# Fitting an antibody to a bacterial metallopeptidase family protein

An arginine flanked by aspartates marks this site on a bacterial metallopeptidase family protein. It sits in an acidic loop, with helices forming most of the remaining surface. The binder is an antibody Fv.

Target sequence: MAEDFEEQIRAALDLVPLDLAKGLENVVVVVEDEDPGDRDIFGSFHGVPLTERSSFGPSPPATITIYQRPLEEAFADPDELRREIRITVLHELAHYFGIDESRLGELGYE

Starting design: VH: EVKLQESGGGLVQPGGSLKLSCATSGFTFGDYYDYWVRQTPEKRLEWVAYIPDYSSLTYYPDTVKGRFTISRDNAKNTLYLQMSRLKSEDTAMYYCARREPYTDLNYWGQGTTVTVSS VL: DIVLTQSPSSLSASLGDTITITCHASQNVDDDFSWYQQKPGNIPKLLIYKASTLYTGVPSRFSGSGSGTGFTLTISSLQPEDIATYYCQQREMGRLTFGGGTKLEIK

Predicted starting complex, target first:
């Protein structure tokens, strides 16, 4: 279950267009069971967006967290779960790339 | 200066249909989780529909499942509640409500009244 | 389905009093628990979320406590503007349940 979940996250990251994919070098993606501060959210972003990085030195890695428990409890059907993991990953990447989620939607939600 | 404003309430006969709208304005870009909550004439609060920010999956209590549908049009900044096969027990003030992550329902509209009566 | 049993259903107290309202959940809800105030003729307003965190702008005389199945709202130094009905609420996977409400009157 956990390893299958992480493979689906990796598959979602592979959908990032090549011109954006270089920005992923400074992103850490982690899987957690849930966020105790809000057990209903599917993902979160922590860090400095790519567009706000300092030119005088490397920024710390940004962290995207994907929460396994709420996703699996909301989406019992495996195909729906896979789709929602992809949407969640891309949603959090929109925060990192500093782009509107509607623009990321043009990049291949669904 | 954020605002939620419901509309579309009214008097409907049992078995009828009604579509409520909730206009949202003044909200910044962010993650929002949207709800319809009704208040009965006895002043009880009842959740009737939920739509997460970035999912098309929708949630309902058994009392309205199959009869009510929540939807959201982000281009129009509008939340909807389609109600069908209305019953007298659906008579209530209907609120749209919204929460941000790490909070609970911190934004509420003024409500729109639905009366189901013959 | 999670049932919230809120008590008392009504309460009469004097200005300056400290009162408590309790809410019992039929199942463990951790700290995913909130309290709302609805003054007569007004919409509900969030007071407390995550069991004990005051929402922005809420006076410090309001406090919440509890976890699991038992929760308490405490209002100290009652003011005239505290005349309202108070509701507890739990949230589980986006699904909400509200308590039956406590109507507070001030003598």
């Amino acid at each position: 279950m956990a390893e299958d979940f992480e493979e689906q996250i990796r598959a979602a990251l592979d959908l990032v267009p090549l011109d954006l994919a270089k920005g992923l070098e400074n992103v850490v993606v982690v899987v957690e069971d849930e966020d105790p501060g809000d057990r209903d959210i599917f993902g979160s972003f922590h860090g400095v967006p790519l567009t706000e990085r300092s030119s005088f030195g490397p920024s710390p890695p940004a962290t995207i967290t994907i929460y396994q428990r709420p996703l699996e409890e909301a989406f019992a059907d495996p195909d729906e779960l896979r789709r929602e993991i992809r949407i969640t990953v891309l949603h959090e990447l929109a925060h990192y790339f500093g782009i509107d989620e509607s623009r990321l939607g043009e990049l291949g939600y669904e | 200066e954020v605002k939620l404003q419901e509309s579309g309430g009214g008097l409907v006969q049992p078995g009828g249909s009604l579509k409520l709208s909730c206009a949202t304005s003044g909200f910044t870009f962010g993650d929002y989780y949207d709800y319809w909550v009704r208040q009965t004439p006895e002043k009880r609060l009842e959740w009737v529909a939920y739509i997460p920010d970035y999912s098309s999956l929708t949630y309902y209590p058994d009392t309205v499942k199959g009869r009510f549908t929540i939807s959201r049009d982000n281009a129009k900044n509008t939340l909807y509640l389609q109600m069908s096969r209305l019953k007298s027990e659906d008579t209530a003030m209907y609120y749209c409500a919204r929460r941000e992550p790490y909070t609970d329902l911190n934004y509420w509209g003024q409500g729109t009244t639905v009366t189901v009566s013959s | 389905d999670i049932v919230l049993t809120q008590s008392p259903s009504s309460l009469s107290a004097s200005l300056g009093d400290t009162i408590t309202i309790t809410c019992h959940a039929s199942q463990n809800v951790d700290d995913d628990f909130s309290w709302y105030q609805q003054k007569p003729g007004n919409i509900p307003k969030l007071l407390i979320y995550k069991a004990s965190t005051l929402y922005t702008g809420v006076p410090s005389r309001f406090s919440g406590s509890g976890s699991g199945t038992g929760f308490t709202l405490t209002i100290s130094s009652l003011q005239p503007e505290d005349i309202a009905t108070y509701y507890c609420q739990q949230r589980e996977m986006g699904r909400l349940t509200f308590g039956g409400g406590t109507k507070l009157e001030i003598k």

All structures and changes in binding here are computed, not measured. Numbering is sequential along each chain. Antibody residues are labelled heavy or light, and all others belong to the target.

## Design 1

Problem: Heavy Tyr54 in CDR-H2 rests against Ile87 and His91, while light Arg91 in CDR-L3 forms salt bridges with Asp38 and Asp40. What happens with phenylalanine and tyrosine, respectively, in their places?

Solution: The design comes out far behind in the prediction, with no reliable pose. Losing the arginine's charge is a plausible cause, though the swaps are not separated.

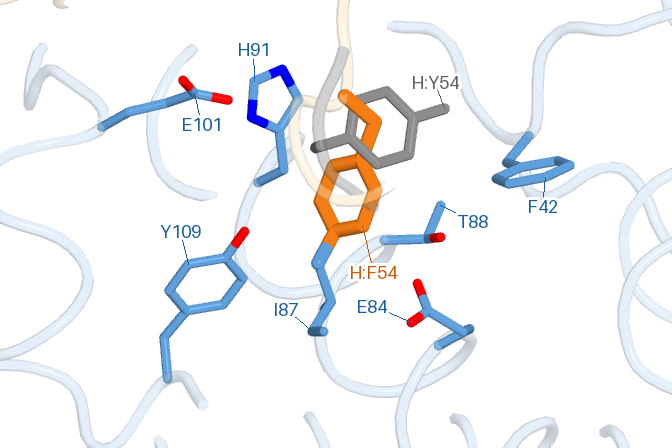
Phenylalanine in place of heavy Tyr54 near Ile87 and His91, with the old side chain gray, the new orange and the target's residues blue. Each close-up shows one of several predicted models, with close polar atoms joined by dashes; the description keeps to bonds found in a majority of the models.

## Design 2

Problem: Heavy Tyr32 in CDR-H1 has no lasting target contact. Can phenylalanine take its place?

Solution: The swap is expected to hurt. Phenylalanine makes no steady contact either, while heavy Phe29 loses Glu101 and heavy Leu57 loses Ala74, suggesting an indirect effect.

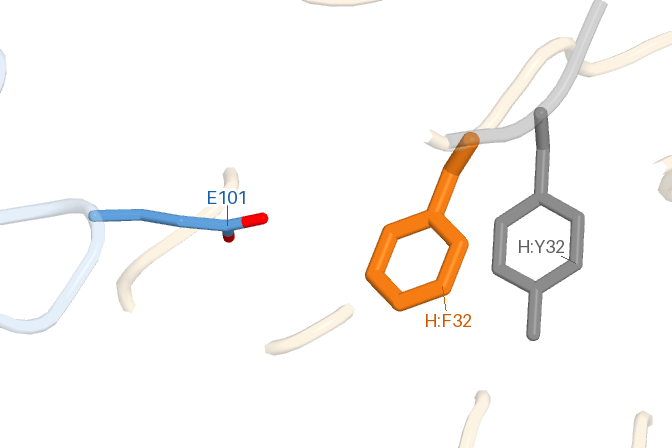
Phenylalanine in place of heavy Tyr32, with Glu101.

## Design 3

Problem: Heavy Ser55 hydrogen-bonds to Glu84. What about asparagine there, plus serine in place of light Arg91, the partner of Asp38 and Asp40?

Solution: This is a much poorer predicted binder, lacking a trustworthy pose. Either swap could be responsible.

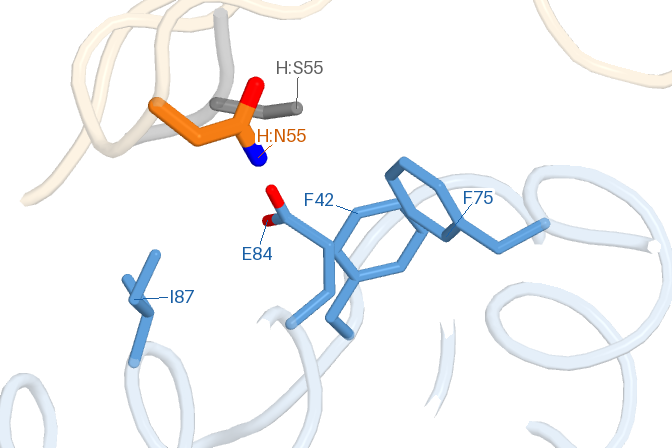
Asparagine in place of heavy Ser55 near Glu84, laid onto the earlier pose.

## Design 4

Problem: What does serine in place of light Arg91, opposite Asp38 and Asp40, do alone?

Solution: The modelled interaction gets far weaker, and no dependable pose emerges. This swap suffices for a large loss, probably because a short, neutral side chain cannot form the salt bridges.

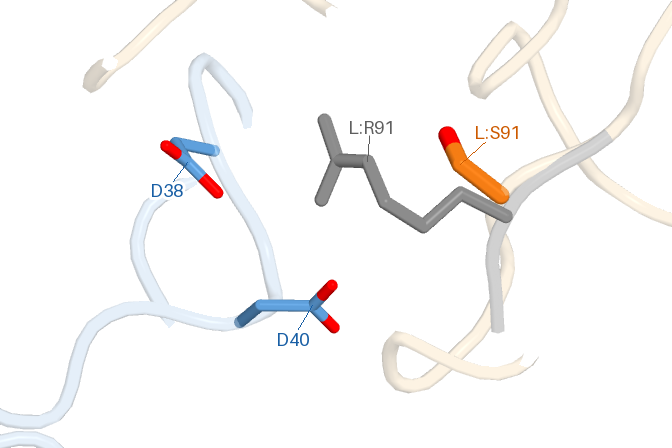
Serine in place of light Arg91 near Asp38 and Asp40, laid onto the earlier pose.

## Design 5

Problem: Heavy Asp31 hydrogen-bonds to His91 near the like-charged Glu92. Light Lys50 in CDR-L2 bonds to Pro36's backbone and touches Gly37, near the like-charged Arg39. How do asparagine and tyrosine, respectively, fare?

Solution: The pair underperforms in silico, and its pose is uncertain. Any relief from repulsion apparently fails to repay what is lost.

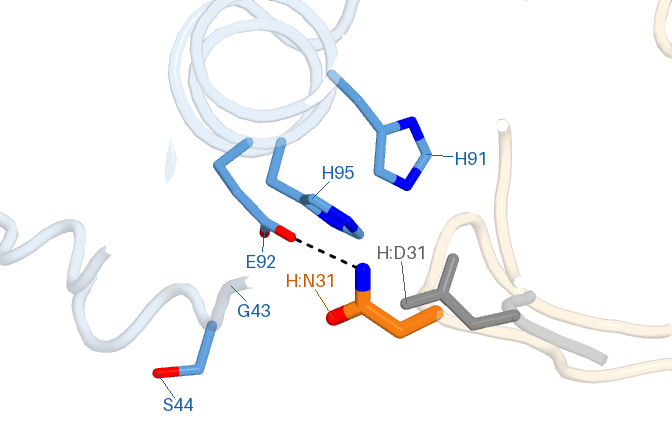
Asparagine in place of heavy Asp31, with His91, Glu92 and His95.

## Design 6

Problem: Heavy Tyr33 only grazes Ile41. What follows from phenylalanine in its place?

Solution: The design falls far behind in the prediction, with no settled pose. So faint a contact does not explain the drop.

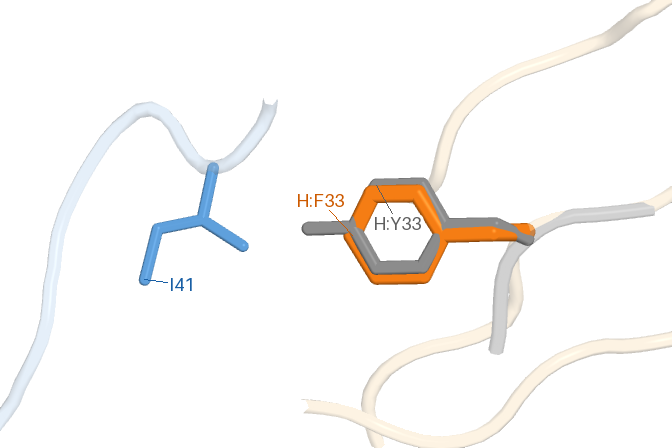
Phenylalanine in place of heavy Tyr33 near Ile41, laid onto the earlier pose.

## Design 7

Problem: Heavy Tyr102 in CDR-H3 lies against Asp35, Gly37, Asp38 and Ile41, hydrogen-bonding to Asp35 and, through its backbone, Asp38. What about leucine there, with methionine in place of heavy Tyr33 beside Ile41?

Solution: The modelled interaction weakens. Leucine keeps only Gly37 and the backbone bond, while methionine brushes Asp38 and Ile41. The ring's breadth and hydroxyl may be missed.

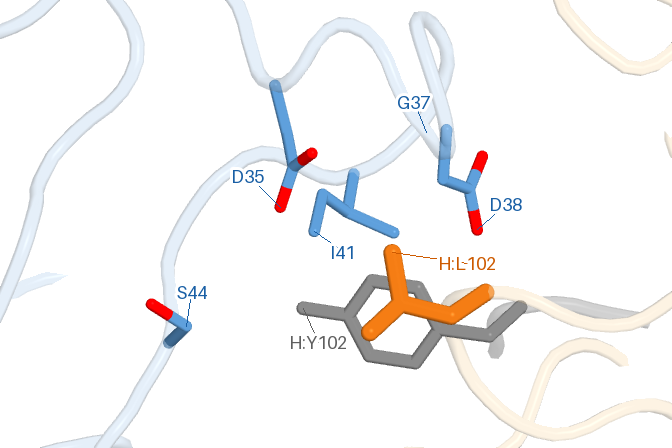
Leucine in place of heavy Tyr102, with Asp35, Gly37, Asp38 and Ile41.

## Design 8

Problem: Light Met93 touches Glu73 and bonds to Asp40 through its backbone. What if it becomes alanine, with glycine in place of light Arg91, opposite Asp38 and Asp40?

Solution: The pair is expected to hurt badly and yields no reliable pose. Losing the arginine could again account for it.

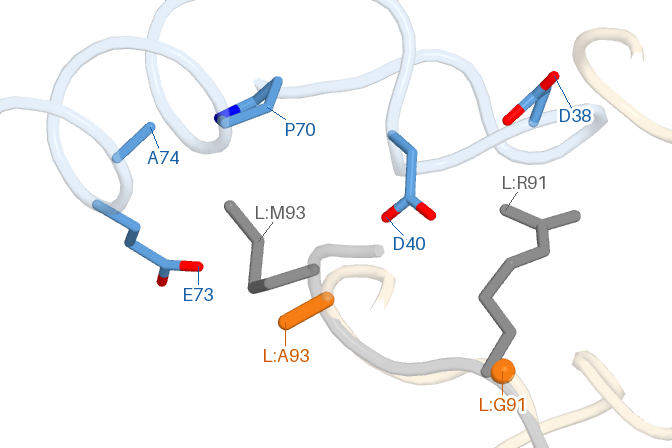
Alanine in place of light Met93 and glycine in place of light Arg91, near Asp38, Asp40 and Glu73, laid onto the earlier pose.

## Design 9

Problem: Light Met93 meets Glu73 and Asp40. How does arginine in its place compare?

Solution: It comes out ahead in the prediction and becomes the best design so far. Arginine keeps the backbone bond, forms salt bridges with Glu34, Asp40 and Glu73, bonds to Arg39's backbone and touches Pro70. These acidic partners seem to outweigh the nearby positive Arg69.

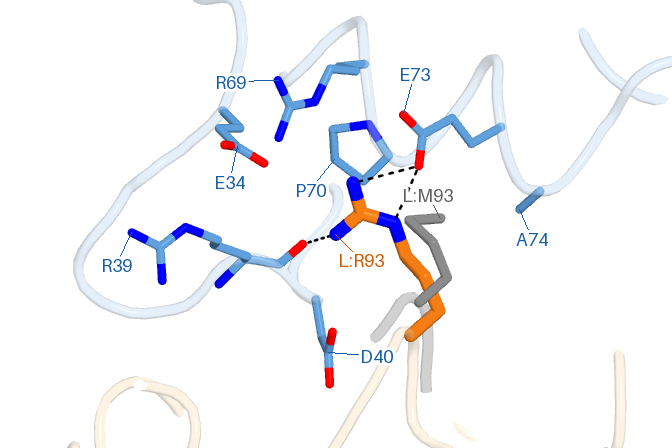
Arginine in place of light Met93, with Glu34, Asp40, Arg69 and Glu73.

## Design 10

Problem: Light Asp32 in CDR-L1 forms a salt bridge with Arg39, and heavy Pro101 skims Asp38 and Ile41. What do phenylalanine and alanine, respectively, bring?

Solution: The result is a poorer predicted binder. The ring covers Pro36 through Arg39, and alanine's contacts stay faint. The salt bridge disappears, as does one between heavy Arg99 and Asp40, which may contribute.

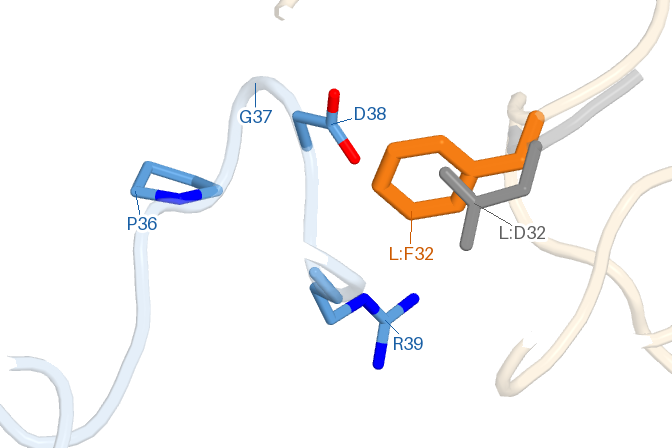
Phenylalanine in place of light Asp32, with Pro36 through Arg39.

## Design 11

Problem: Heavy Tyr33 now rests on Ile41, and heavy Leu57 on Phe75. What about glycine and glutamate, respectively?

Solution: The design underperforms severely in silico, with no credible pose. Both swaps remove nonpolar contact, and glutamate probably suits Phe75 poorly.

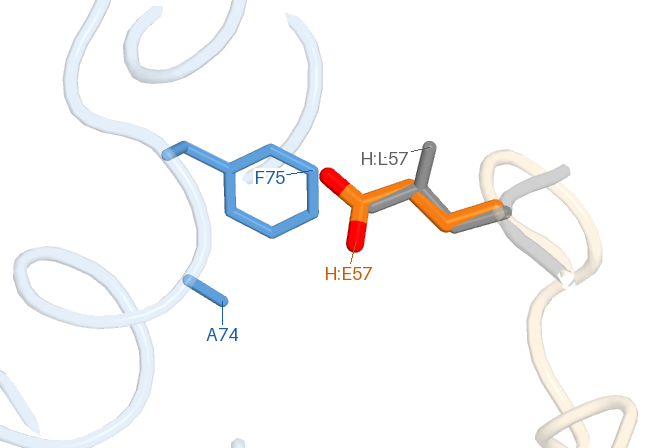
Glutamate in place of heavy Leu57 near Ala74 and Phe75, laid onto the earlier pose.

## Design 12

Problem: Heavy Asp53 hydrogen-bonds to His91, and heavy Tyr102 lines the acidic loop, bonding to Asp35. Can asparagine and phenylalanine, respectively, stand in?

Solution: The modelled interaction gets much weaker. Asparagine keeps its bond, but phenylalanine loses the Asp35 bond and the Ile41 contact, and light Asp31 loses its salt bridge to Arg39. The hydroxyl may matter, though it is not tested alone.

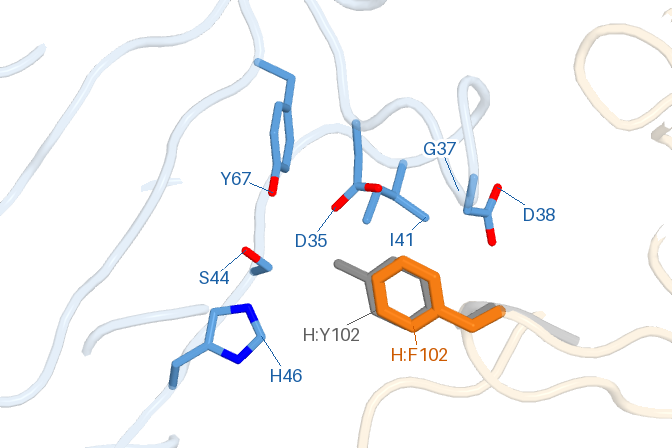
Phenylalanine in place of heavy Tyr102, with Asp35, Gly37, Asp38 and Ile41.

## Design 13

Problem: Heavy Pro52 has no steady contact, and light Asp32 pairs with Arg39. What happens with methionine and phenylalanine, respectively?

Solution: This is a better predicted binder, and both swaps carry forward. Methionine reaches Phe42, as does heavy Ser55, while the new ring lies on Gly37 and Arg39. Since that ring also appeared in Design 10, the nonpolar contact with Phe42 is an attractive but unproven explanation.

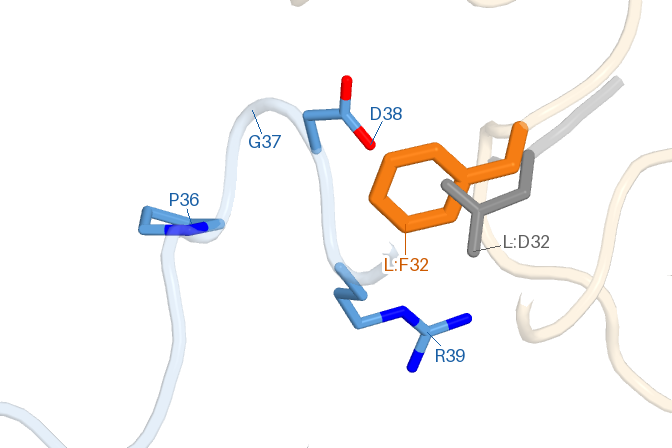
Phenylalanine in place of light Asp32, with Gly37 and Arg39.

## Design 14

Problem: Heavy Tyr33 rests on Ile41, while heavy Asn106 makes no lasting contact. What about phenylalanine and glutamine, respectively?

Solution: The pair outperforms the best design so far in silico and replaces it. Phenylalanine touches Asp40 and Ile41, heavy Pro101 settles against Ile41, and glutamine has no steady partner. The contrast with Design 6 suggests that this phenylalanine's effect depends on the other swaps present.

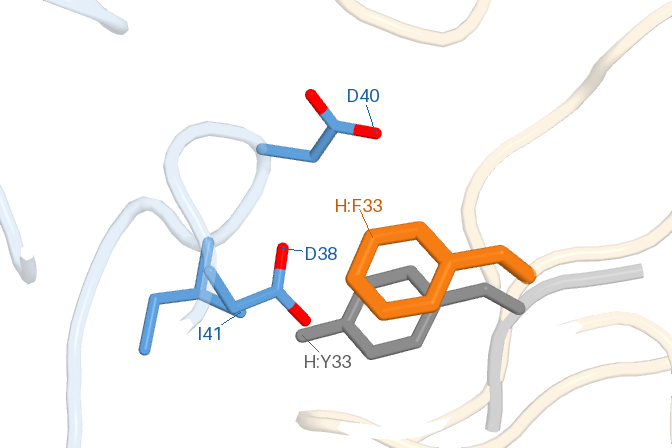
Phenylalanine in place of heavy Tyr33, with Asp38, Asp40 and Ile41.

## Design 15

Problem: Heavy Tyr54 now lies against Thr88 and His91. How does phenylalanine in its place do alone?

Solution: It is expected to hurt. The ring keeps those contacts and adds Phe42, but heavy Ser56 loses its backbone bond to Glu84 and light Arg93 leaves Pro70. Removing the hydroxyl may shift the fit.

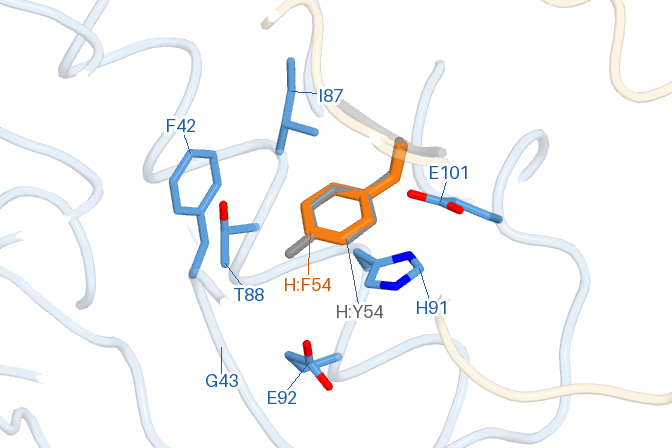
Phenylalanine in place of heavy Tyr54, with Phe42, Thr88 and His91.

## Design 16

Problem: Heavy Ser55 touches Phe42 and bonds to Glu84, and heavy Pro101 touches Ile41. What changes with threonine and alanine, respectively?

Solution: Predicted binding holds about level, so neither swap is kept. Threonine retains Phe42 without the Glu84 bond, and alanine only brushes the loop. Heavy Tyr54 gains Ile87, perhaps offsetting the losses.

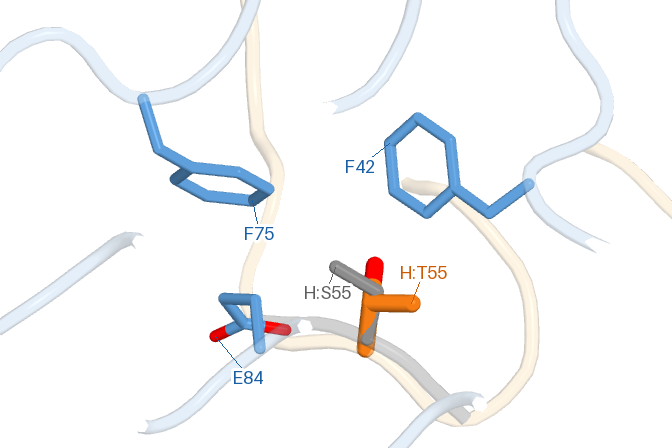
Threonine in place of heavy Ser55, with Phe42, Phe75 and Glu84.

## Design 17

Problem: Heavy Gly30 has no steady contact, while light Phe32 covers Gly37 and Arg39. What about tyrosine and threonine, respectively?

Solution: The modelled interaction is essentially unchanged, and the swaps are dropped. Neither newcomer holds a target contact, though light Lys50 gains a bond to Pro36's backbone. The ring at light position 32 appears dispensable here.

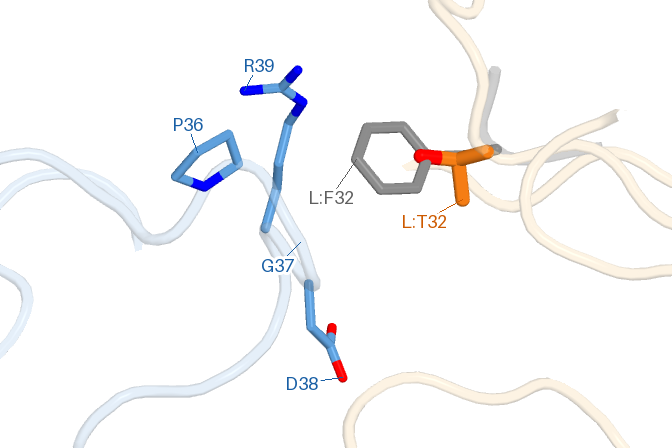
Threonine in place of light Phe32, with Gly37 and Arg39.

## What the target wants

Design 14 is the best overall, a far better predicted binder than the start, with a confidently modelled interface. It carries the new heavy Phe33, Met52 and Gln106 and light Phe32 and Arg93.

Final design: VH: EVKLQESGGGLVQPGGSLKLSCATSGFTFGDYFDYWVRQTPEKRLEWVAYIMDYSSLTYYPDTVKGRFTISRDNAKNTLYLQMSRLKSEDTAMYYCARREPYTDLQYWGQGTTVTVSS VL: DIVLTQSPSSLSASLGDTITITCHASQNVDDFFSWYQQKPGNIPKLLIYKASTLYTGVPSRFSGSGSGTGFTLTISSLQPEDIATYYCQQRERGRLTFGGGTKLEIK

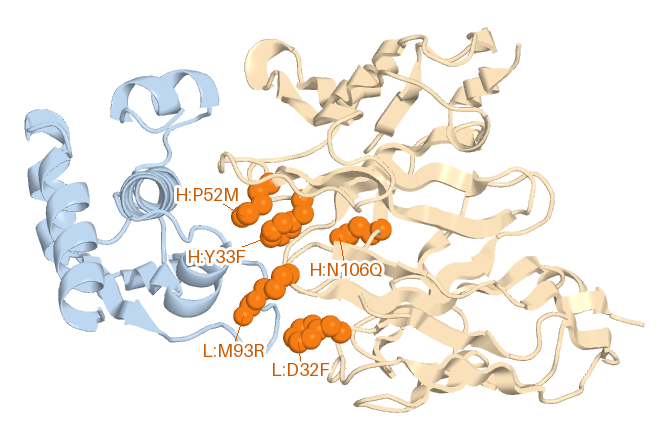
The final complex, with the target pale blue, the binder pale orange and side chains that differ from the start as orange spheres.

The predictions favor positive charge facing the target's acids: light Arg91 and heavy Arg99 at Asp38 and Asp40, and light Arg93 at Glu34 and Glu73. Light Asp30 supplies the opposite charge for Arg39.

They also favor nonpolar contact, with heavy Phe33 on Ile41, heavy Met52 on Phe42 and heavy Leu57 on Ala74 and Phe75, though these are supported only by paired swaps. Tyrosine is preferred at heavy 54, against Thr88 and His91, and probably at heavy 102, bonding to Asp35. Heavy Asp31 bonds to His91 and His95, and heavy Ser55 and Ser56 to Glu84.

Above all, the predictions argue against replacing light Arg91 with a neutral residue. They also discourage stripping the hydroxyl from heavy Tyr32 or Tyr54 and, less certainly, placing a charge against Phe75.